# Fitting a helical minibinder to a Nudix hydrolase

This site asks a binder to cover exposed nonpolar side chains that lie among acidic and basic groups. Burying a greasy surface is generally favorable, but a neighboring charge that loses its water needs a polar partner in return. The target is a Nudix hydrolase domain-containing protein from Actinomycetes, and the binder has 81 residues.

Target sequence: MTPPIRLRAAAYVIRRGPAPALLVFDHVGMPEAGTQVPAGGIRPGEPPERAVVRETAEETGVTATVVRRLAVEEKPHPDTGLPRRTTFFLLHAPDETPDSWLHQVGGEDGDAGFIFACRFVPLPLDGPLADGQDAWLASADPAWATPGPPSAPAAAKCS

Starting binder: MSELLRRTEEFVRENRDNLDAALEFIKKLMREYIGTEEQMKRELAGLRELLRELFREAGKSEEEYRKFFLRVKYVFVRAFK

The predicted pose of the binder on its target:
Amino acid sequence: MTPPIRLRAAAYVIRRGPAPALLVFDHVGMPEAGTQVPAGGIRPGEPPERAVVRETAEETGVTATVVRRLAVEEKPHPDTGLPRRTTFFLLHAPDETPDSWLHQVGGEDGDAGFIFACRFVPLPLDGPLADGQDAWLASADPAWATPGPPSAPAAAKCS
Amino acid sequence: MSELLRRTEEFVRENRDNLDAALEFIKKLMREYIGTEEQMKRELAGLRELLRELFREAGKSEEEYRKFFLRVKYVFVRAFK
């Protein structure tokens, strides 16, 4: 029996300018989570393009515009092994979006809530993202390929 | 009490001073027992209460509990994002 595949959308949100920059975030208090891009589950009946905009806003506060679909990746969740299919999109952030900020996601009581440290980083990246999340940047622009092994995050290969 | 909670309780009591190992064990249990978002929510609620009690028994501070539970919550919630 195979668990049902979880459908997800992931965002390469670019702030345009003389040097394009990618929106990433880190989890405050969870450095082992690594640096990530906005992503999350597609709701039943929700178009993937709407899902990626919604997840970007929920996780970072940025209202971004979809440019195009880049890739579909089937890869199990790194912690649970549950099957996932992730559609990656290219999006644009508003030009005035700050260089960095803290964004609180979820949490209604006084003891917990995720806080994401959001920032724009130059492209190409100087190292891989968590869980190989940078794998499809080259599909948006070949100049954005992360230097080094193209499909495996360096953290996944550590001892 | 679910099997996930029972095994977590046993492991944490036997490994009080190794929270990284406890987190890795809980990740393994999540992989083994949780296949749906509804199961995840139910087990996470159980873990919140269980871990609070276990940290109190061990004489650990409220801040130590909250920091550890935030890591557990991250693992569970992000698995279904």
């Amino acid at each position: 029996m195979t668990p049902p595949i979880r459908l997800r959308a992931a965002a390469y949100v670019i702030r345009r300018g003389p040097a394009p920059a990618l929106l990433v975030f880190d989890h405050v208090g969870m450095p082992e989570a690594g640096t990530q891009v906005p992503a999350g589950g597609i709701r039943p009946g929700e178009p993937p393009e709407r899902a990626v905009v919604r997840e970007t806003a929920e996780e970072t506060g940025v209202t971004a515009t979809v440019v195009r679909r880049l890739a579909v990746e089937e890869k199990p969740h790194p912690d649970t092994g549950l099957p996932r299919r992730t559609t990656f999109f290219l999006l644009h952030a508003p030009d005035e979006t700050p260089d960095s900020w803290l964004h609180q996601v979820g949490g209604e009581d006084g003891d917990a809530g995720f806080i994401f440290a959001c920032r724009f980083v130059p492209l190409p990246l100087d190292g891989p993202l968590a869980d190989g999340q940078d794998a499809w940047l080259a599909s948006a622009d070949p100049a954005w390929a992360t230097p080094g092994p193209p499909s495996a995050p360096a953290a996944a290969k550590c001892s | 009490m679910s099997e996930l909670l029972r095994r977590t309780e046993e492991f944490v009591r036997e490994n009080r001073d190794n929270l990284d190992a406890a987190l890795e064990f809980i990740k393994k249990l999540m992989r083994e027992y949780i296949g749906t978002e509804e199961q995840m929510k139910r087990e996470l609620a159980g873990l919140r209460e269980l871990l609070r009690e276990l940290f109190r028994e061990a004489g650990k501070s409220e801040e130590e509990y909250r920091k550890f539970f935030l890591r557990v919550k991250y693992v569970f919630v992000r698995a279904f994002k």

At the outset, binder helix 2 lies against target D79 and T80. Helix 4 runs past target M30, F114 and H77, and the binder's terminal K81 reaches target R8, E55 and E58.

All structures and outcomes here come from computed models of the complex, not from measurements. Each design adds substitutions to the parent sequence, meaning the best one so far, and is compared with it. Substitutions always name binder residues.

## 1. R31K+K81R

R31K+K81R scores below the starting sequence, which remains the parent. In helix 2, binder R31 hydrogen-bonds to the backbone of target D79 and touches T80, whereas lysine only rests against D79. At the terminus, arginine trades K81's salt bridges to target E55 and E58 for one to E59, and brings its charge near target R8. That repulsion may contribute, but the binder also shifts, so the cause is hard to assign.

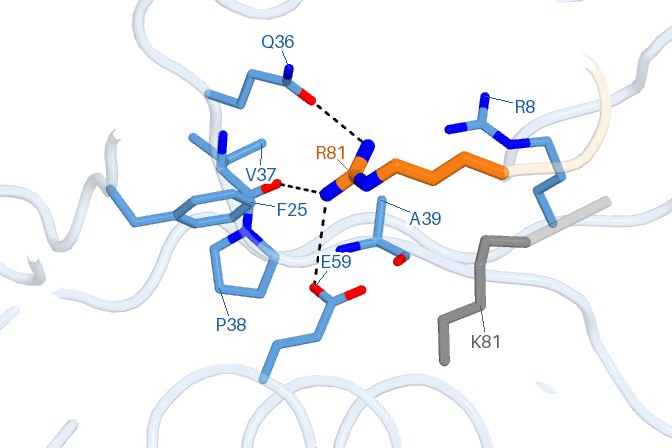
K81R is shown with the old side chain in gray, the new one in orange, and target residues including R8, Q36 and E59 in blue. Throughout, dashed lines are the polar contacts of just the one model drawn; the description keeps to bonds found in a majority of the models.

## 2. R48K+R78S

The calculation favors R48K+R78S, which becomes the parent sequence. In helix 3, binder R48 only grazes target D109, while K48 lies against target D111 and forms a salt bridge. In helix 4, serine gives up R78's salt bridge to target E59, but binder positions 78 and 79 gain backbone hydrogen bonds with target H77. The smaller residue may let the helix settle there, although either substitution could account for the gain.

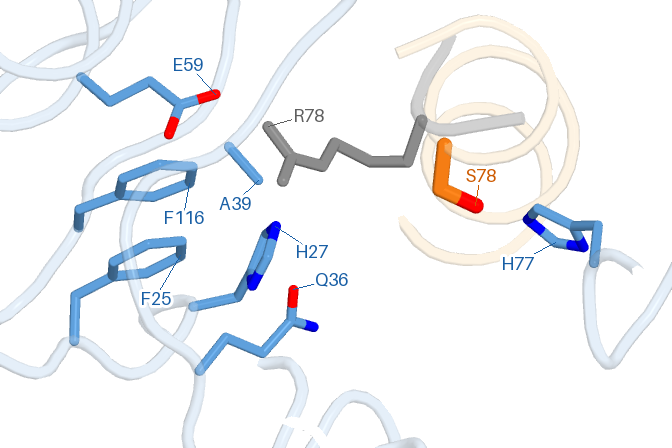
R78S is shown with target Q36, E59 and H77.

## 3. K73W+Y74L

K73W+Y74L scores far below the parent sequence. Before the change, binder Y74 in helix 4 nestles among target H27, M30, A33 and F114 and hydrogen-bonds to Q36. Binder K73 touches target F114 and bonds to the backbone of A112. The variant cannot be placed reliably, so its contacts are unknown. Leucine lacks tyrosine's ring and hydroxyl, a plausible cost, though the bulky tryptophan may also interfere.

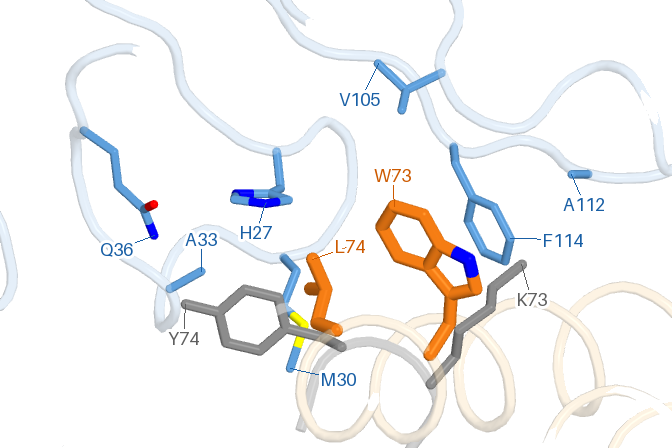
Y74L and K73W appear beside target H27, M30, Q36, A112 and F114.

## 4. Y74K+A79G

Y74K+A79G is predicted to impair binding severely, and the model again finds no dependable arrangement. Lysine puts a charge where binder Y74 covers the largely nonpolar patch around target M30 and F114. Glycine removes the methyl group of binder A79, which sits against target H77, and may loosen the end of helix 4. Both changes could hurt.

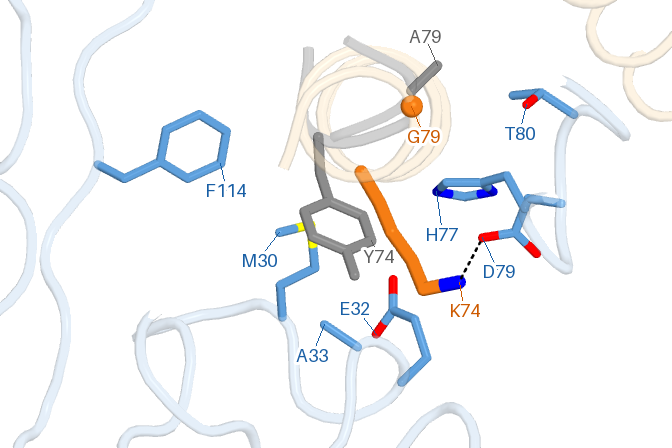
Y74K and A79G are drawn with target M30, A33, H77 and F114.

## 5. K27H+A79L

K27H+A79L is disfavored by the calculation. Binder K27 in helix 2 forms a salt bridge with target D79, while histidine, usually neutral, offers a hydrogen bond. Binder L79 keeps the backbone bond to target H77 but leans on D79 and T80. The binder moves, and its K48 loses target D111. Weaker charge pairing and the extra bulk are both reasonable suspects.

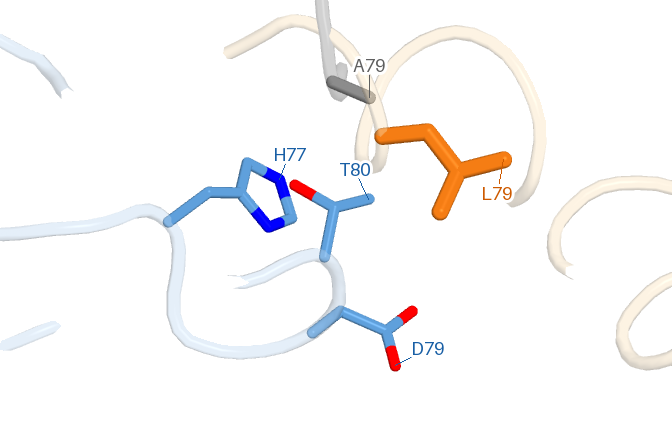
A79L is shown among target H77, D79 and T80.

## 6. S78R+A79S

S78R+A79S scores below the parent sequence. Arginine restores the salt bridge to target E59 and adds a hydrogen bond to Q36. However, binder S79 touches target H77 without alanine's backbone bond, the binder shifts, and its K48 parts from target D111. Attractive local contacts can apparently be outweighed by changes elsewhere in the interface.

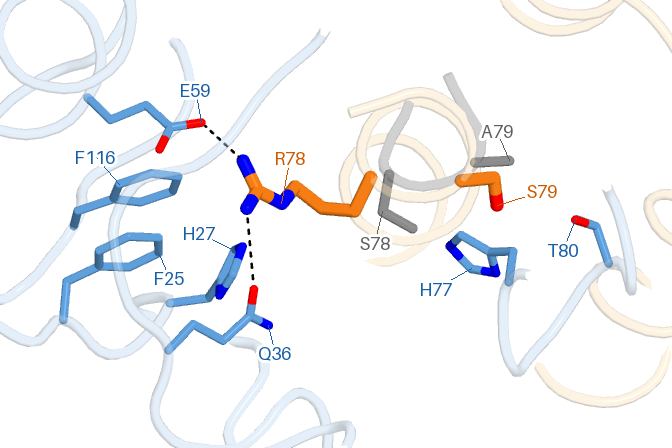
S78R and A79S appear with target Q36, E59, H77 and T80.

## 7. K73H+V77L

The calculation disfavors K73H+V77L. Both helix 4 positions still touch target F114, but histidine lacks lysine's hydrogen bond to the backbone of target A112. Binder K48, A79 and F80 lose packing contacts, while binder I34 gains one with target L82. The new shapes around F114 may disturb the fit farther away.

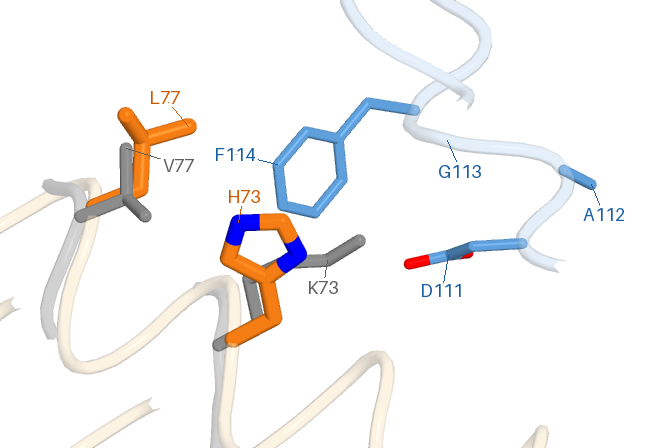
K73H and V77L are shown beside target D111, A112, G113 and F114.

## 8. K27Y+F80Y

K27Y+F80Y is predicted to impair binding. Binder Y27 lies against target D79 and bonds to its backbone, but cannot replace lysine's salt bridge. Binder Y80 repeats phenylalanine's contacts with target R6 and L82, so its hydroxyl adds nothing evident. Salt bridges from binder K48 to target D111 and from binder R71 to target E32 also disappear, suggesting a cost in charge pairing.

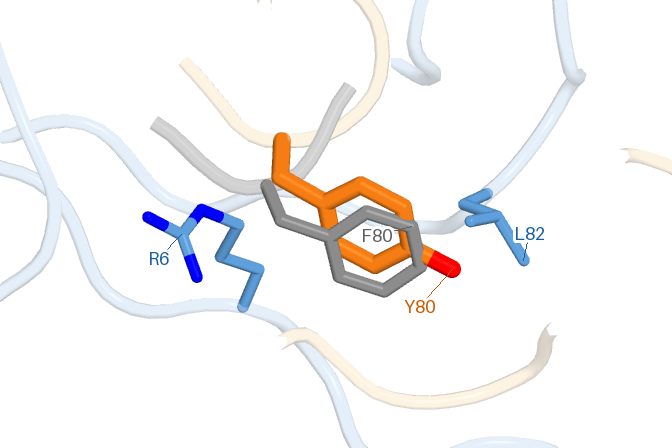
F80Y is drawn with target R6 and L82.

## 9. M30V+A79S

M30V+A79S scores above the parent sequence, and both substitutions are carried forward. In helix 2, valine keeps methionine's contact with target T80 using a shorter, less flexible side chain. Binder S79 exchanges alanine's contacts with target H77 for a hydrogen bond to T80, and binder K27 now also rests against target D79.

A79S also appears in design 6, where it makes no such bond. Its value may depend on its neighbors, or valine may supply the gain.

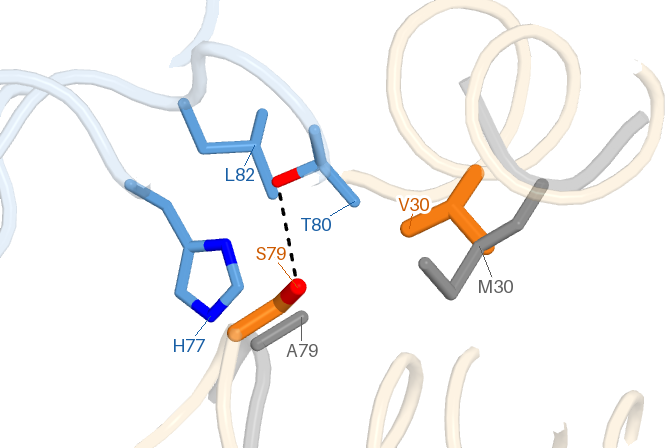
A79S and M30V are shown with target H77, T80 and L82.

## 10. R31Y+A45K

R31Y+A45K is predicted to improve binding and becomes the new parent sequence. Binder R31 touches target T80 and G81 and bonds to the G81 backbone. Tyrosine instead spreads across target P3, G81 and L82, a largely nonpolar surface that should suit a flat ring. Binder K73 also gains a hydrogen bond to the backbone of target G113. Position 45 in helix 3 makes no consistent target contact either way, so tyrosine is the likelier contributor, though it is not tested alone.

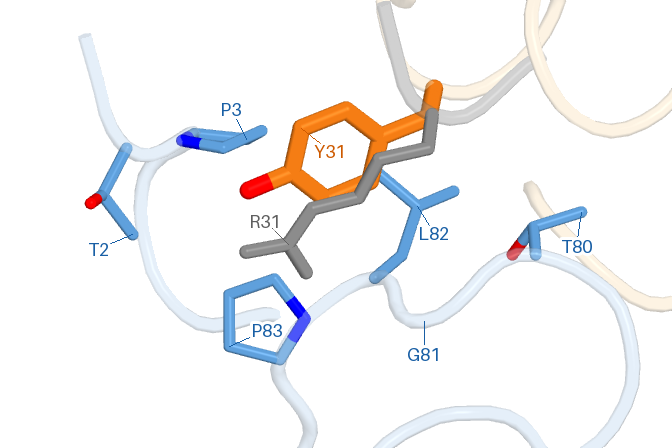
R31Y appears beside target P3, T80, G81 and L82.

## 11. L70K+F80D

L70K+F80D is strongly disfavored by the calculation. Binder L70 in helix 4 covers target G29, M30 and F114. Lysine still reaches M30 and F114 and bonds to the backbone of target V28, while binder R71 loses its contact with target M30. Binder F80 only brushes target R6, whereas aspartate gains a salt bridge and a backbone hydrogen bond there. These polar gains may not repay the cost of stripping water from the new charges.

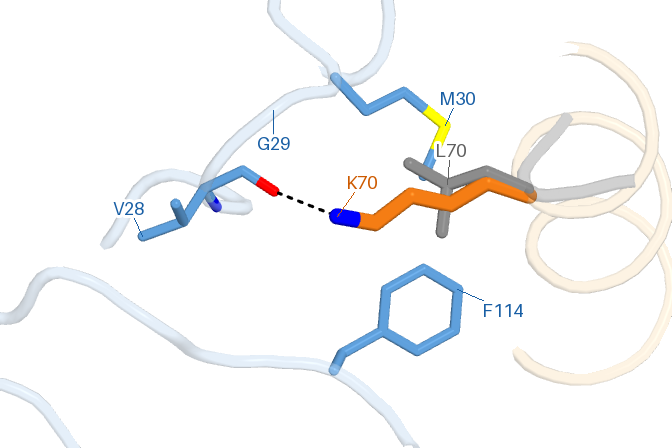
L70K is shown with target V28, G29, M30 and F114.

## 12. E37G+L70M

E37G+L70M scores about level with the parent sequence, which is retained. Methionine keeps leucine's contacts with target M30 and F114, though not G29. Binder position 37 in helix 3 has no lasting target contact before or after. Binder K48 loses its packing on target D111, and binder K81 its backbone bond to target R8, with little net effect. Alongside design 11, this suggests that position 70 tolerates a new shape if it stays nonpolar.

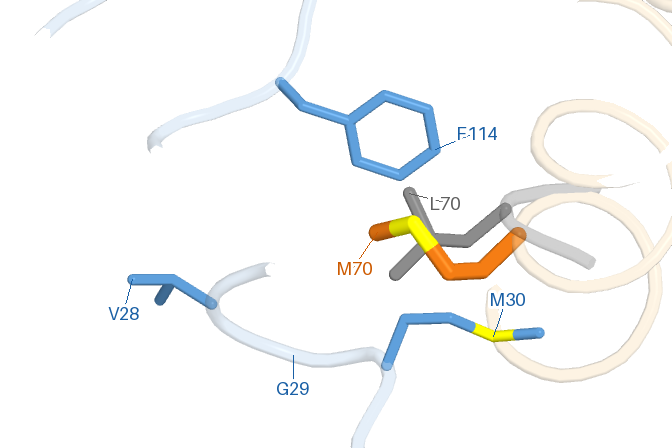
L70M is drawn beside target V28, G29, M30 and F114.

## 13. Y31L+S78Y

Y31L+S78Y scores far below the parent sequence. Leucine touches target T80 and leaves the P3, G81 and L82 surface that binder Y31 covers. At binder position 78, a small hydrogen-bonding partner for target H77 becomes a large ring against H77 and D79, with a backbone bond to H77. The binder shifts, losing its V30 contact with target T80 and its hydrogen bonds to target G113 and Q36. Lost coverage and crowding may both contribute.

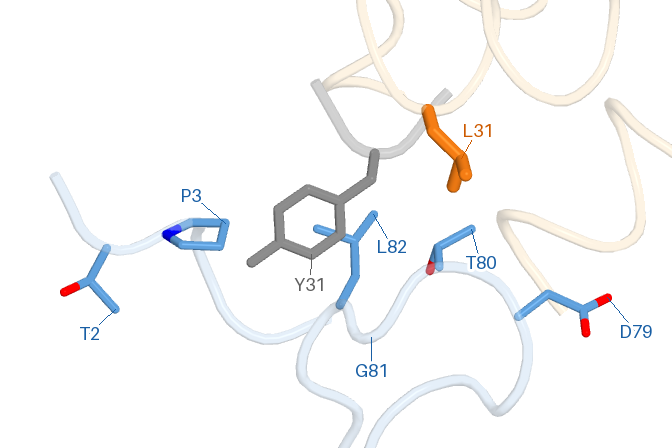
Y31L appears with target P3, T80, G81 and L82.

## 14. K28L+Y74Q

K28L+Y74Q is predicted to impair binding greatly. No trustworthy placement emerges, so new contacts cannot be read. Binder K28 in helix 2 has no regular target partner, which points suspicion at position 74. Glutamine can hydrogen-bond, but it cannot reproduce the ring of binder Y74 among target H27, M30, A33 and F114. Leucine, lysine and glutamine here all accompany the same collapse, although each comes with another substitution.

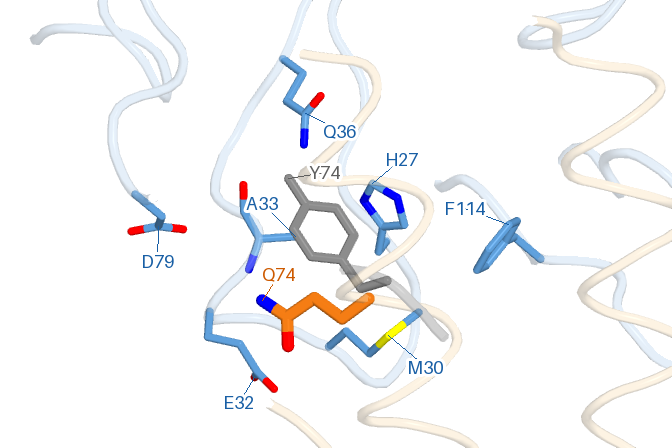
Y74Q is shown among target H27, M30, A33, Q36 and F114.

## 15. Y31Q+K45A

The calculation disfavors Y31Q+K45A. Binder Q31 touches target T80 and bonds to its backbone, but gives up tyrosine's contacts with target P3, G81 and L82. Binder position 45 again has no stable target contact, so contacts cannot explain any effect it has. The result fits the idea that covering this patch is worth more than a backbone hydrogen bond nearby.

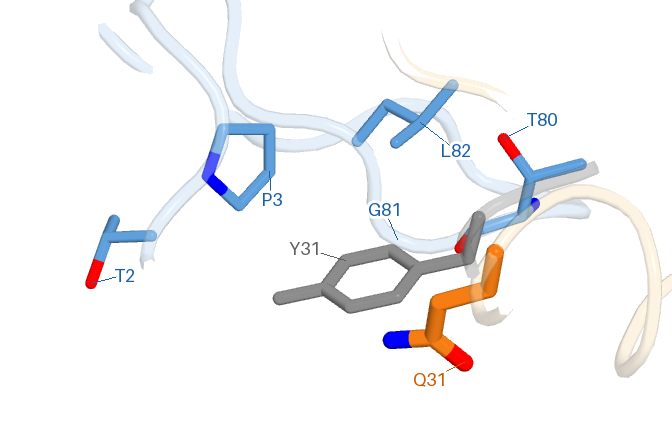
Y31Q is drawn with target P3, T80, G81 and L82.

## 16. K27S+K41T

K27S+K41T scores far below the parent sequence. Binder K27 lies along target D79 and pairs with its charge, whereas the short, neutral serine only skims D79 and T80. In helix 3, binder position 41 goes from no consistent contact to a glancing one with target D109. Binder Y31 picks up target T80, but this does not compensate. The lost salt bridge is the most plausible cause, in keeping with designs 5 and 8.

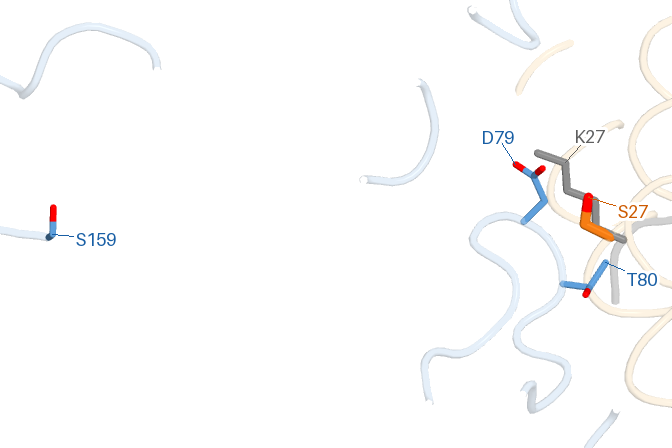
K27S is shown with target D79, T80 and S159.

## The best design and what the target wants

Design 10 is the best overall and scores far above the start. It carries M30V+R31Y+A45K+R48K+R78S+A79S, and its interface is predicted with confidence.

Final binder: MSELLRRTEEFVRENRDNLDAALEFIKKLVYEYIGTEEQMKRELKGLKELLRELFREAGKSEEEYRKFFLRVKYVFVSSFK

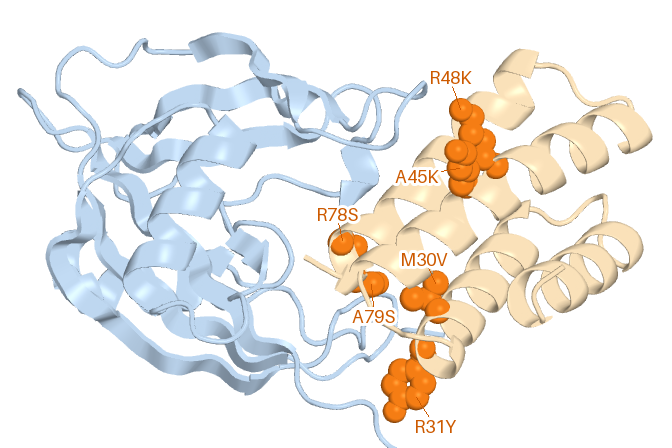
The final complex shows the target in pale blue and the binder in pale orange, with side chains that differ from the start as orange spheres.

The predictions favor a nonpolar core on helix 4, built around binder Y74, which sits among target H27, M30, A33 and F114 and hydrogen-bonds to Q36. Binder V77 and a nonpolar residue at 70, leucine or methionine, extend the cover over target F114, while binder K73 bonds to the adjacent target backbone. On helix 2, tyrosine at 31 is favored for the surface of target P3, G81 and L82.

Around these patches, the predictions favor positive side chains facing acids, especially binder K27 with target D79 and binder K48 with target D111. Binder R71 and K81 pair with target E32 and E59, respectively. Near target H77 and T80, compact residues fare best: valine at binder position 30 and serines at 78 and 79.

The calculation disfavors designs that replace either of these tyrosines, remove the charge at 27, add charges at 70 and 80 together, or put bulky residues at 78 or 79. Because the substitutions come in pairs, each preference for a single position remains an inference.